The target is a bacterial polymerase beta nucleotidyltransferase domain-containing protein.

Target sequence: MLDIQPQHLVIVQQILQTYLPNYEVWAFGSRVKGTATTFSDLDLVIISEQPLDLRTLCQVENAFSESDLPYTVDVVDWVATSQKFQQIIKQKYVVIQAKSS

Starting nanobody: QVQLQESGGGLVQPGGSLRLSCAASGFTFSDNVMYWVRQAPGEGREWVSVINPSGDTTYYADSVKGRFTIARDNVKNTLYLLMDSLKSDDTAVYYCAAAVDDEERIKIKFHWGQGTQVTVSS

The predicted pose of the binder on its target:
């Protein structure tokens, strides 16, 4: 379902837990649709109800850039997505971090 | 060729008001989420207000809620920020930003204007 090495998934989940611990996060795009190559981006959306703090997003992107991942991780705020784009994401996604209760 | 041009900034006394405008071109303005973002000297950019394509859903940062009003005119392709009860902490460069989607690549890209300076000083 999600085309990512297990050791890479651990890195992604650790970064998300560090900076975005209270958010549900979905993977979408090529690594979910089965069209990814070795170096394809990993596309993530943060399921927010209000716009995310831009400084926090910058910290997350920097953490991914400094990591040992061999591809770019793109992070999108759900609030920044139009209804039309949201429907595209909802067609196929994988939950990689659940919202804590 | 997304273009965003902010205007309406200036020097104002505390408690004063300003109206910022952003003229947009190079994309379908009415289809996209729009942001006002500010950056104070030596600080990172922070979102101030966000408005959905139809204009019926708006968001405000806690620091500006009740004082600022975002609006859009989808006929004129113009975004507005009405700023009331200005404080010295509101001093910043204010940017208009567009979250423009690319459905074929399944991406969203932010495009930024050059900014307009707002200075609140007695």
């Amino acid at each position: 379902m999600l085309d990512i090495q297990p050791q890479h998934l651990v890195i992604v989940q650790q970064i998300l837990q560090t900076y975005l611990p209270n958010y549900e996060v979905w993977a979408f795009g090529s690594r979910v649709k089965g069209t990814a190559t070795t170096f394809s981006d990993l596309d993530l959306v943060i399921i927010s109800e209000q716009p995310l703090d831009l400084r926090t997003l910058c910290q997350v992107e920097n953490a991914f850039s400094e990591s040992d991942l061999p591809y770019t991780v793109d992070v999108v705020d759900w609030v920044a997505t139009s209804q039309k784009f949201q429907q595209i994401i909802k067609q196929k996604y994988v939950v990689i971090q659940a919202k804590s209760s | 060729q997304v273009q965003l041009q902010e205007s309406g900034g200036g020097l104002v006394q505390p408690g004063g008001s300003l109206r910022l405008s952003c003229a947009a071109s190079g994309f379908t303005f009415s289809d996209n989420v729009m942001y006002w973002v500010r950056q104070a000297p030596g600080e990172g950019r922070e979102w101030v207000s966000v408005i959905n394509p139809s204009g019926d859903t708006t968001y405000y940062a806690d620091s500006v809620k009740g004082r600022f009003t975002i609006a859009r005119d989808n006929v004129k392709n113009t975004l507005y920020l009405l700023m009331d009860s200005l404080k010295s902490d509101d001093t910043a460069v204010y940017y208009c930003a567009a979250a423009v989607d690319d459905e074929e690549r399944i991406k969203i890209k932010f495009h930024w204007g050059q900014g307009t300076q707002v200075t609140v000083s007695s």

All structures and effects on binding here are computed predictions, plausible but not measured.

The first variant makes the edit Lys107Ser in the binder's CDR3, where the lysine forms salt bridges with target Asp41, Asp43 and Asp74. Predicted affinity decreases sharply, and the starting design remains the running best. The variant cannot be placed reliably on the target, probably because a short, neutral serine can neither reach nor balance that acidic cluster.

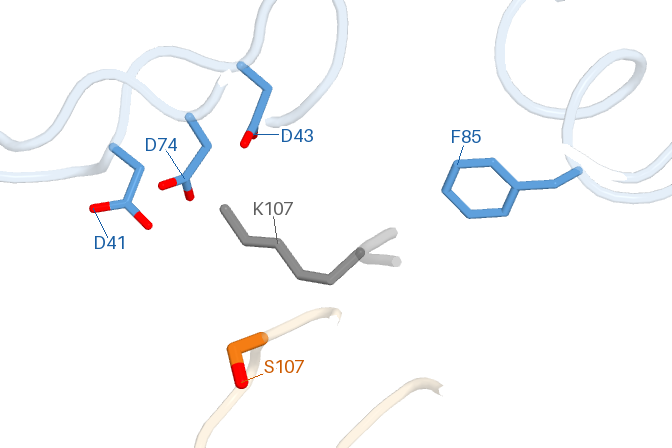
Lys107Ser laid onto the earlier pose near target Asp41, Asp43, Asp74 and Phe85, with the old side chain gray, the new one orange and target residues blue. Each close-up shows one of several predicted models, with close polar atoms joined by dashes; the discussion ignores those that don't recur across predictions.

Asp101His and Asp102Asn come together in CDR3. Asp101 hydrogen-bonds to target Ser82 and rests against target Phe85, while Asp102 has no consistent partner. The pair ranks higher and becomes the running best. His101 contacts both of those target residues and bonds to the Ser82 backbone, Asn102 grazes Phe85, and binder Trp47 loses its backbone hydrogen bond to target Leu52. Removing two negative charges may suit this acid-rich site, though neither edit can be credited alone.

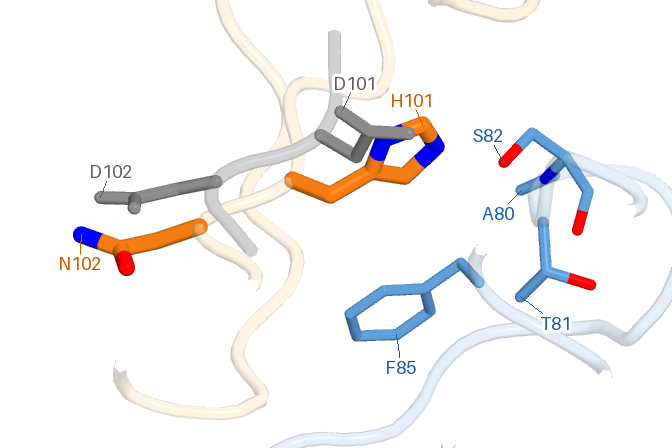
Asp101His and Asp102Asn beside target Ala80, Thr81, Ser82 and Phe85.

The next variant pairs Tyr59Ser with Ile106Phe. Tyr59, in CDR2, lies against target Gln50, Pro51 and Val79, and Ile106, in CDR3, meets target Phe28, Gly29, Lys33, Phe85 and Ile88. The combination is predicted to impair binding severely. No dependable pose emerges, so the cause could be lost surface at 59, crowding at 106, or both.

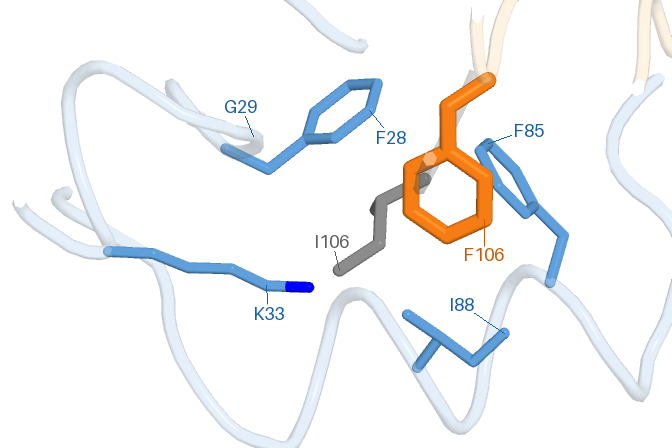
Ile106Phe among target Phe28, Gly29, Lys33, Phe85 and Ile88.

Tyr59Leu changes only the tyrosine that covers target Gln50, Pro51 and Val79. It ranks far lower than the running best. Leucine just brushes target Glu49, Pro51 and Val79, which suggests that hydrophobicity is not enough here. A flat aromatic ring often fits against proline better than a branched side chain does.

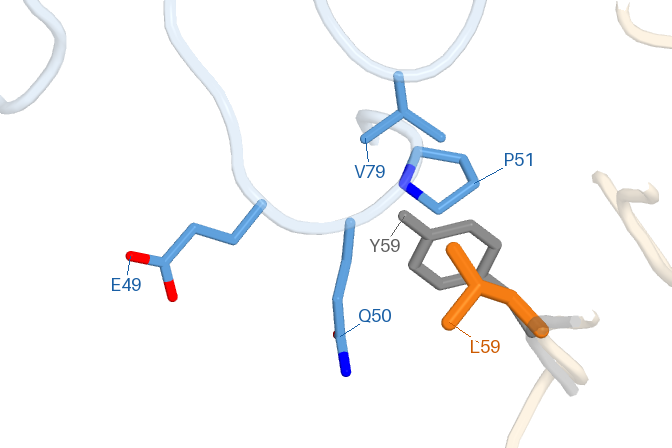
Tyr59Leu beside target Glu49, Gln50, Pro51 and Val79.

Phe110Gly removes a CDR3 ring that touches target Ala80. Predicted affinity decreases greatly. Gly110 makes no lasting contact, and binder His101 loses its hydrogen bond to the target Ser82 backbone. That more distant change suggests that glycine loosens the loop, which may matter more than the contact with Ala80.

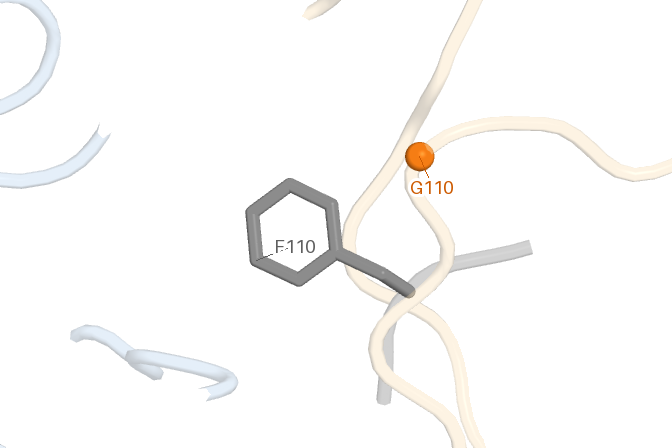
Phe110Gly, with the old binder laid onto the new pose and no target residue close enough to draw.

Val33Ile, Ile106Gly and Lys107Arg alter, respectively, a CDR1 contact with target Ala80, the contact with the hydrophobic patch of target Phe28, Phe85 and Ile88, and the salt bridges to the target's aspartates. This variant ranks far lower, and its placement is uncertain. Glycine would leave the patch uncovered, and arginine keeps the charge with a different shape, but the three effects cannot be separated.

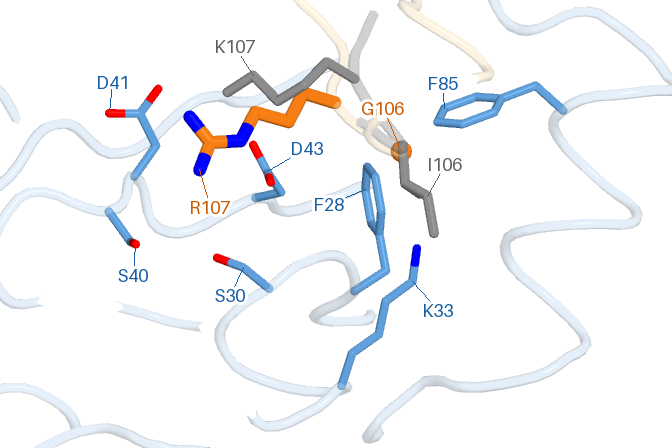
Lys107Arg and Ile106Gly near target Phe28, Lys33, Asp41, Asp43 and Phe85.

Tyr59Phe removes the hydroxyl from the ring on target Pro51, while Ile108Phe enlarges a CDR3 residue touching target Val76, Thr81 and Phe85. Together they are predicted to impair binding strongly. Both phenylalanines keep their predecessors' partners, but binder Ala99 loses target Ala80, binder Glu103 loses target Ile88, and the His101 hydrogen bond disappears. Extra bulk at 108 may displace CDR3, although a role for the missing hydroxyl cannot be excluded.

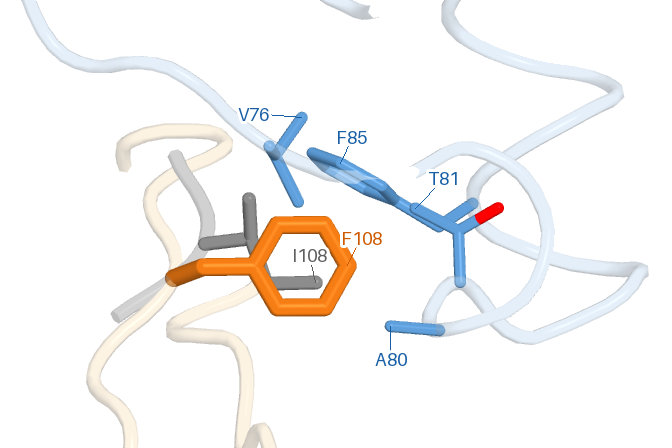
Ile108Phe beside target Val76, Ala80, Thr81 and Phe85.

His101Ser shortens the binder residue that contacts target Ser82 and Phe85 and bonds to the Ser82 backbone. Predicted affinity decreases, so histidine stays. Serine retains only the Phe85 contact, and in this background the lost interactions with Ser82 plausibly account for the cost.

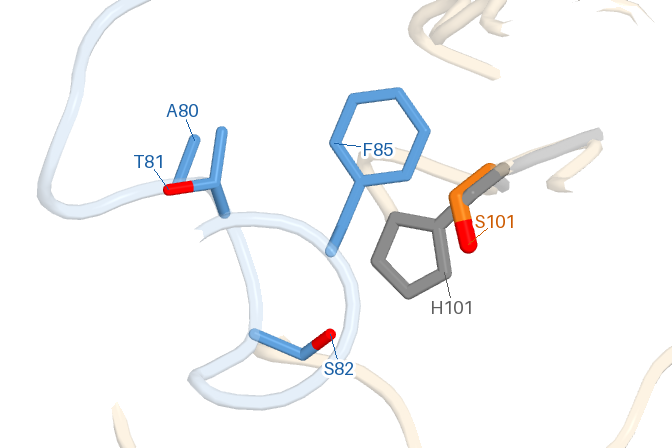
His101Ser near target Ala80, Thr81, Ser82 and Phe85.

His101Val replaces that same partner of target Ser82 and Phe85, this time alongside Lys107Arg at the target's aspartate cluster. The result ranks far lower, with no convincing bound arrangement. Valine has no side chain hydrogen bonds to offer, and arginine may fit the cluster poorly. Both variants containing Arg107 fare badly, but each carries other edits.

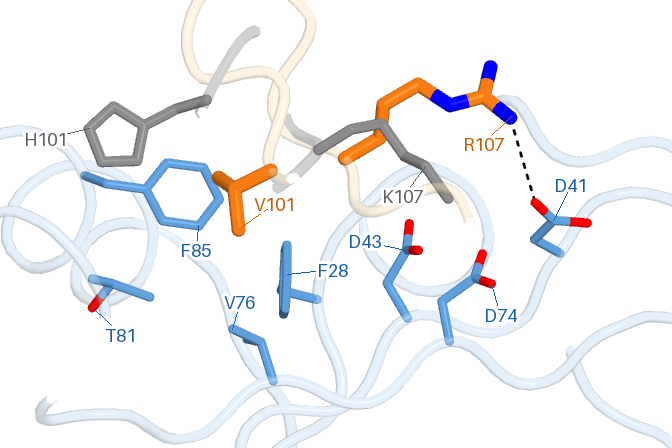
Lys107Arg and His101Val near target Asp41, Asp43, Asp74, Thr81 and Phe85.

Tyr35Pro, Ala99Tyr and Glu103Ile are tried together. In the running best, CDR1's Tyr35 hydrogen-bonds to target Asp77 and, like CDR3's Ala99, touches target Ala80. Glu103 forms a salt bridge with target Lys84 and contacts target Ile88. Predicted affinity decreases steeply, and the complex is poorly defined. Proline could disturb the strand, tyrosine could crowd Ala80, and isoleucine cannot keep the charge pair.

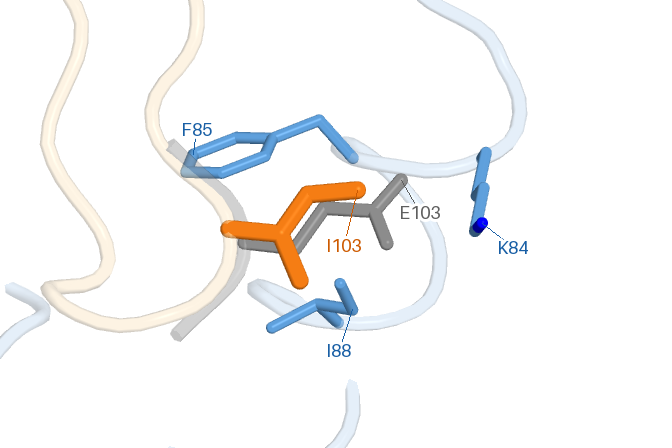
Glu103Ile beside target Lys84, Phe85 and Ile88.

Ile106Leu moves the branch point of the side chain contacting target Phe28, Gly29, Lys33, Phe85 and Ile88. The edit is predicted to improve binding and joins His101 and Asn102 in the running best. Leucine keeps only the hydrophobic partners, Phe28, Phe85 and Ile88, while binder Glu103 loses its contact with Ile88. Since no partner is gained, the benefit may come from a more comfortable fit on the patch.

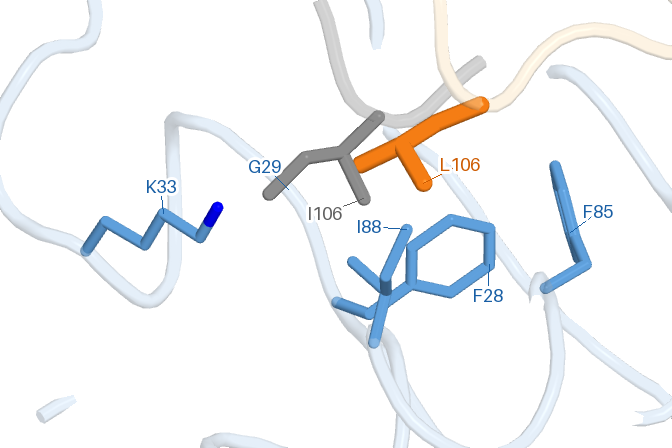
Ile106Leu among target Phe28, Gly29, Lys33, Phe85 and Ile88.

His101Gln, Leu106Thr and Phe110Gln all fall in CDR3. His101 now touches only target Phe85, Leu106 covers the hydrophobic patch, and Phe110 meets target Ala80. The variant ranks far lower and has no trustworthy pose. A small, polar threonine probably covers the patch poorly, though either glutamine could also contribute.

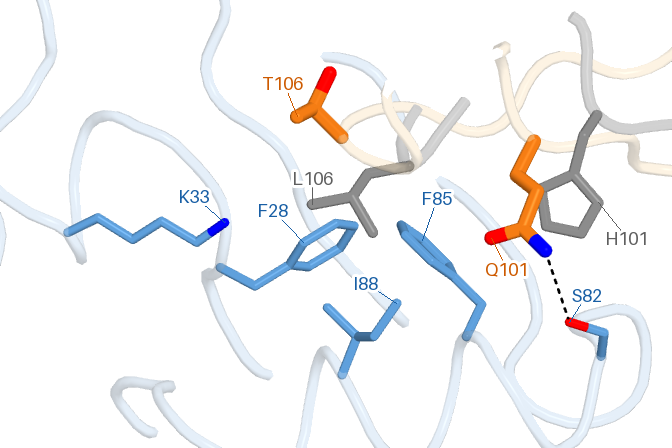
Leu106Thr and His101Gln near target Phe28, Lys33, Ser82, Phe85 and Ile88.

Pro53Tyr changes a CDR2 residue that skims target Ser82, and Leu106Ile restores the original residue against target Phe28, Phe85 and Ile88. Predicted affinity decreases substantially. Tyr53 contacts and hydrogen-bonds to target Gln83, and binder Lys107 and Ile108 gain packing against target Asp74 and Ala80, respectively. However, Ile106 misses Ile88, and Lys107 loses its salt bridge to target Asp43. These losses may outweigh the gains, and replacing proline could also reshape CDR2.

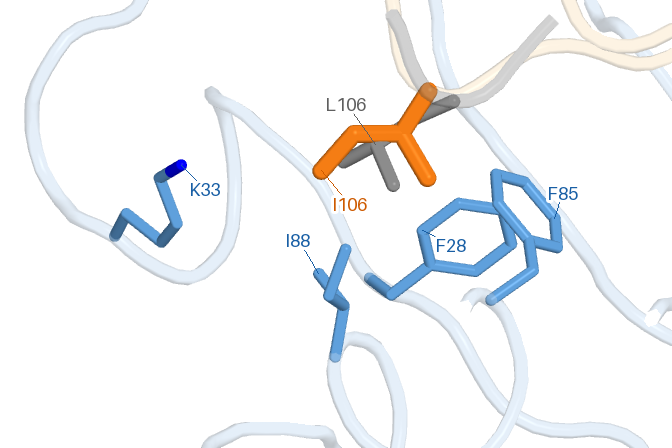
Leu106Ile beside target Phe28, Lys33, Phe85 and Ile88.

Tyr35Phe edits a binder contact with target Ala80, and Ile108Pro edits one with target Thr81 and Phe85. The pair is predicted to impair binding heavily, leaving the binder's position unresolved. Proline's constraint on the CDR3 backbone is a likely cause, but the loss of the Tyr35 hydroxyl is not tested separately.

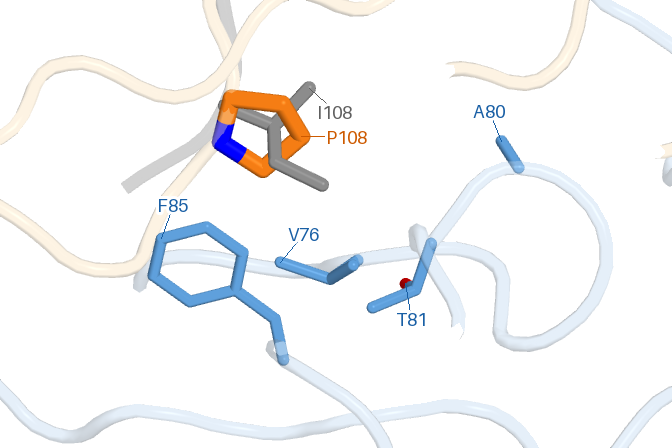
Ile108Pro near target Val76, Ala80, Thr81 and Phe85.

Another variant combines Asn32Asp, His101Ser and Phe110Met. Asn32, in CDR1, has no regular partner, while His101 touches target Phe85 and Phe110 touches target Ala80. Predicted affinity increases, and all three edits enter the running best. Ser101 keeps Phe85, neither Asp32 nor Met110 contacts the target consistently, and binder Glu103 regains target Ile88. These contacts do not readily explain the gain. His101Ser ranks lower when tried alone in the earlier background, so context seems to matter, and methionine may support the loop in a way glycine cannot.

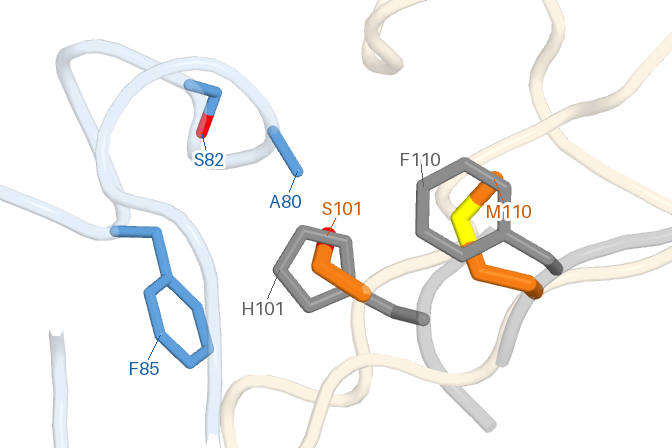
His101Ser and Phe110Met with target Ala80, Ser82 and Phe85.

Ala99Leu enlarges the small CDR3 residue lying against target Ala80. It ranks far lower and is dropped. No reliable complex is predicted, presumably because the two surfaces approach too closely here to admit leucine.

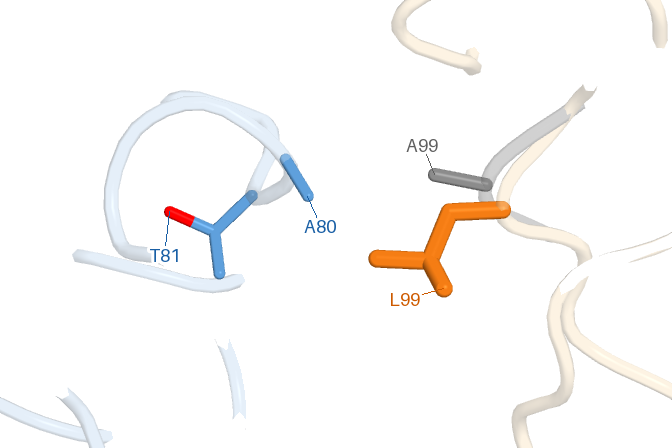
Ala99Leu laid onto the earlier pose beside target Ala80 and Thr81.

The best design overall carries Asn32Asp, Asp101Ser, Asp102Asn, Ile106Leu and Phe110Met. It ranks far higher than the start, and its interface is confidently predicted.

Final sequence: QVQLQESGGGLVQPGGSLRLSCAASGFTFSDDVMYWVRQAPGEGREWVSVINPSGDTTYYADSVKGRFTIARDNVKNTLYLLMDSLKSDDTAVYYCAAAVSNEERLKIKMHWGQGTQVTVSS

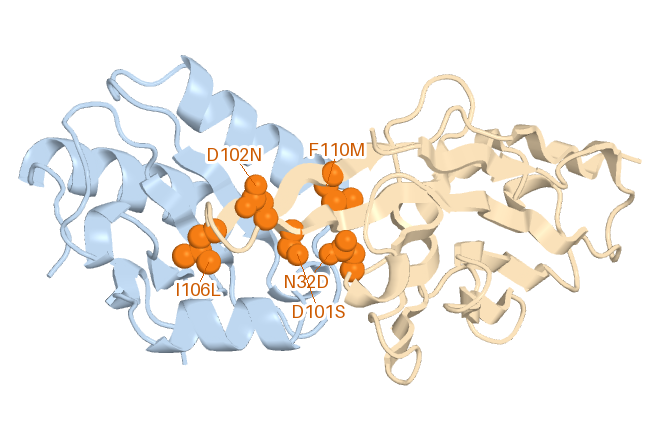
The whole final complex, with the target pale blue, the binder pale orange and side chains that differ from the start as orange spheres.

Against this target, the predictions favor a CDR3 that combines matched charges with medium-sized hydrophobic side chains. Binder Lys107 reaches target Asp41, Asp43 and Asp74, and binder Glu103 pairs with target Lys84. Leucine is the preferred residue tried at 106, covering target Phe28, Phe85 and Ile88, with binder Ile108 nearby on target Thr81 and Phe85. Around target Ala80, the favored arrangement is a small binder Ala99 alongside Val33 and Tyr35. Binder Tyr59 and Trp47 supply aromatic surfaces for target Pro51, joined by binder Val50, while framework Val37 meets target Leu54.

Binder positions 101 and 102 do well with uncharged polar residues, and 110 accepts methionine, at least in combination. The predictions argue most directly against removing the charge at 107, swapping the ring at 59 for leucine, adding bulk at 99 or putting glycine at 110. Variants with several edits also caution, less specifically, against arginine at 107, very small or aromatic residues at 106, phenylalanine at 108 and proline at 35 or 108.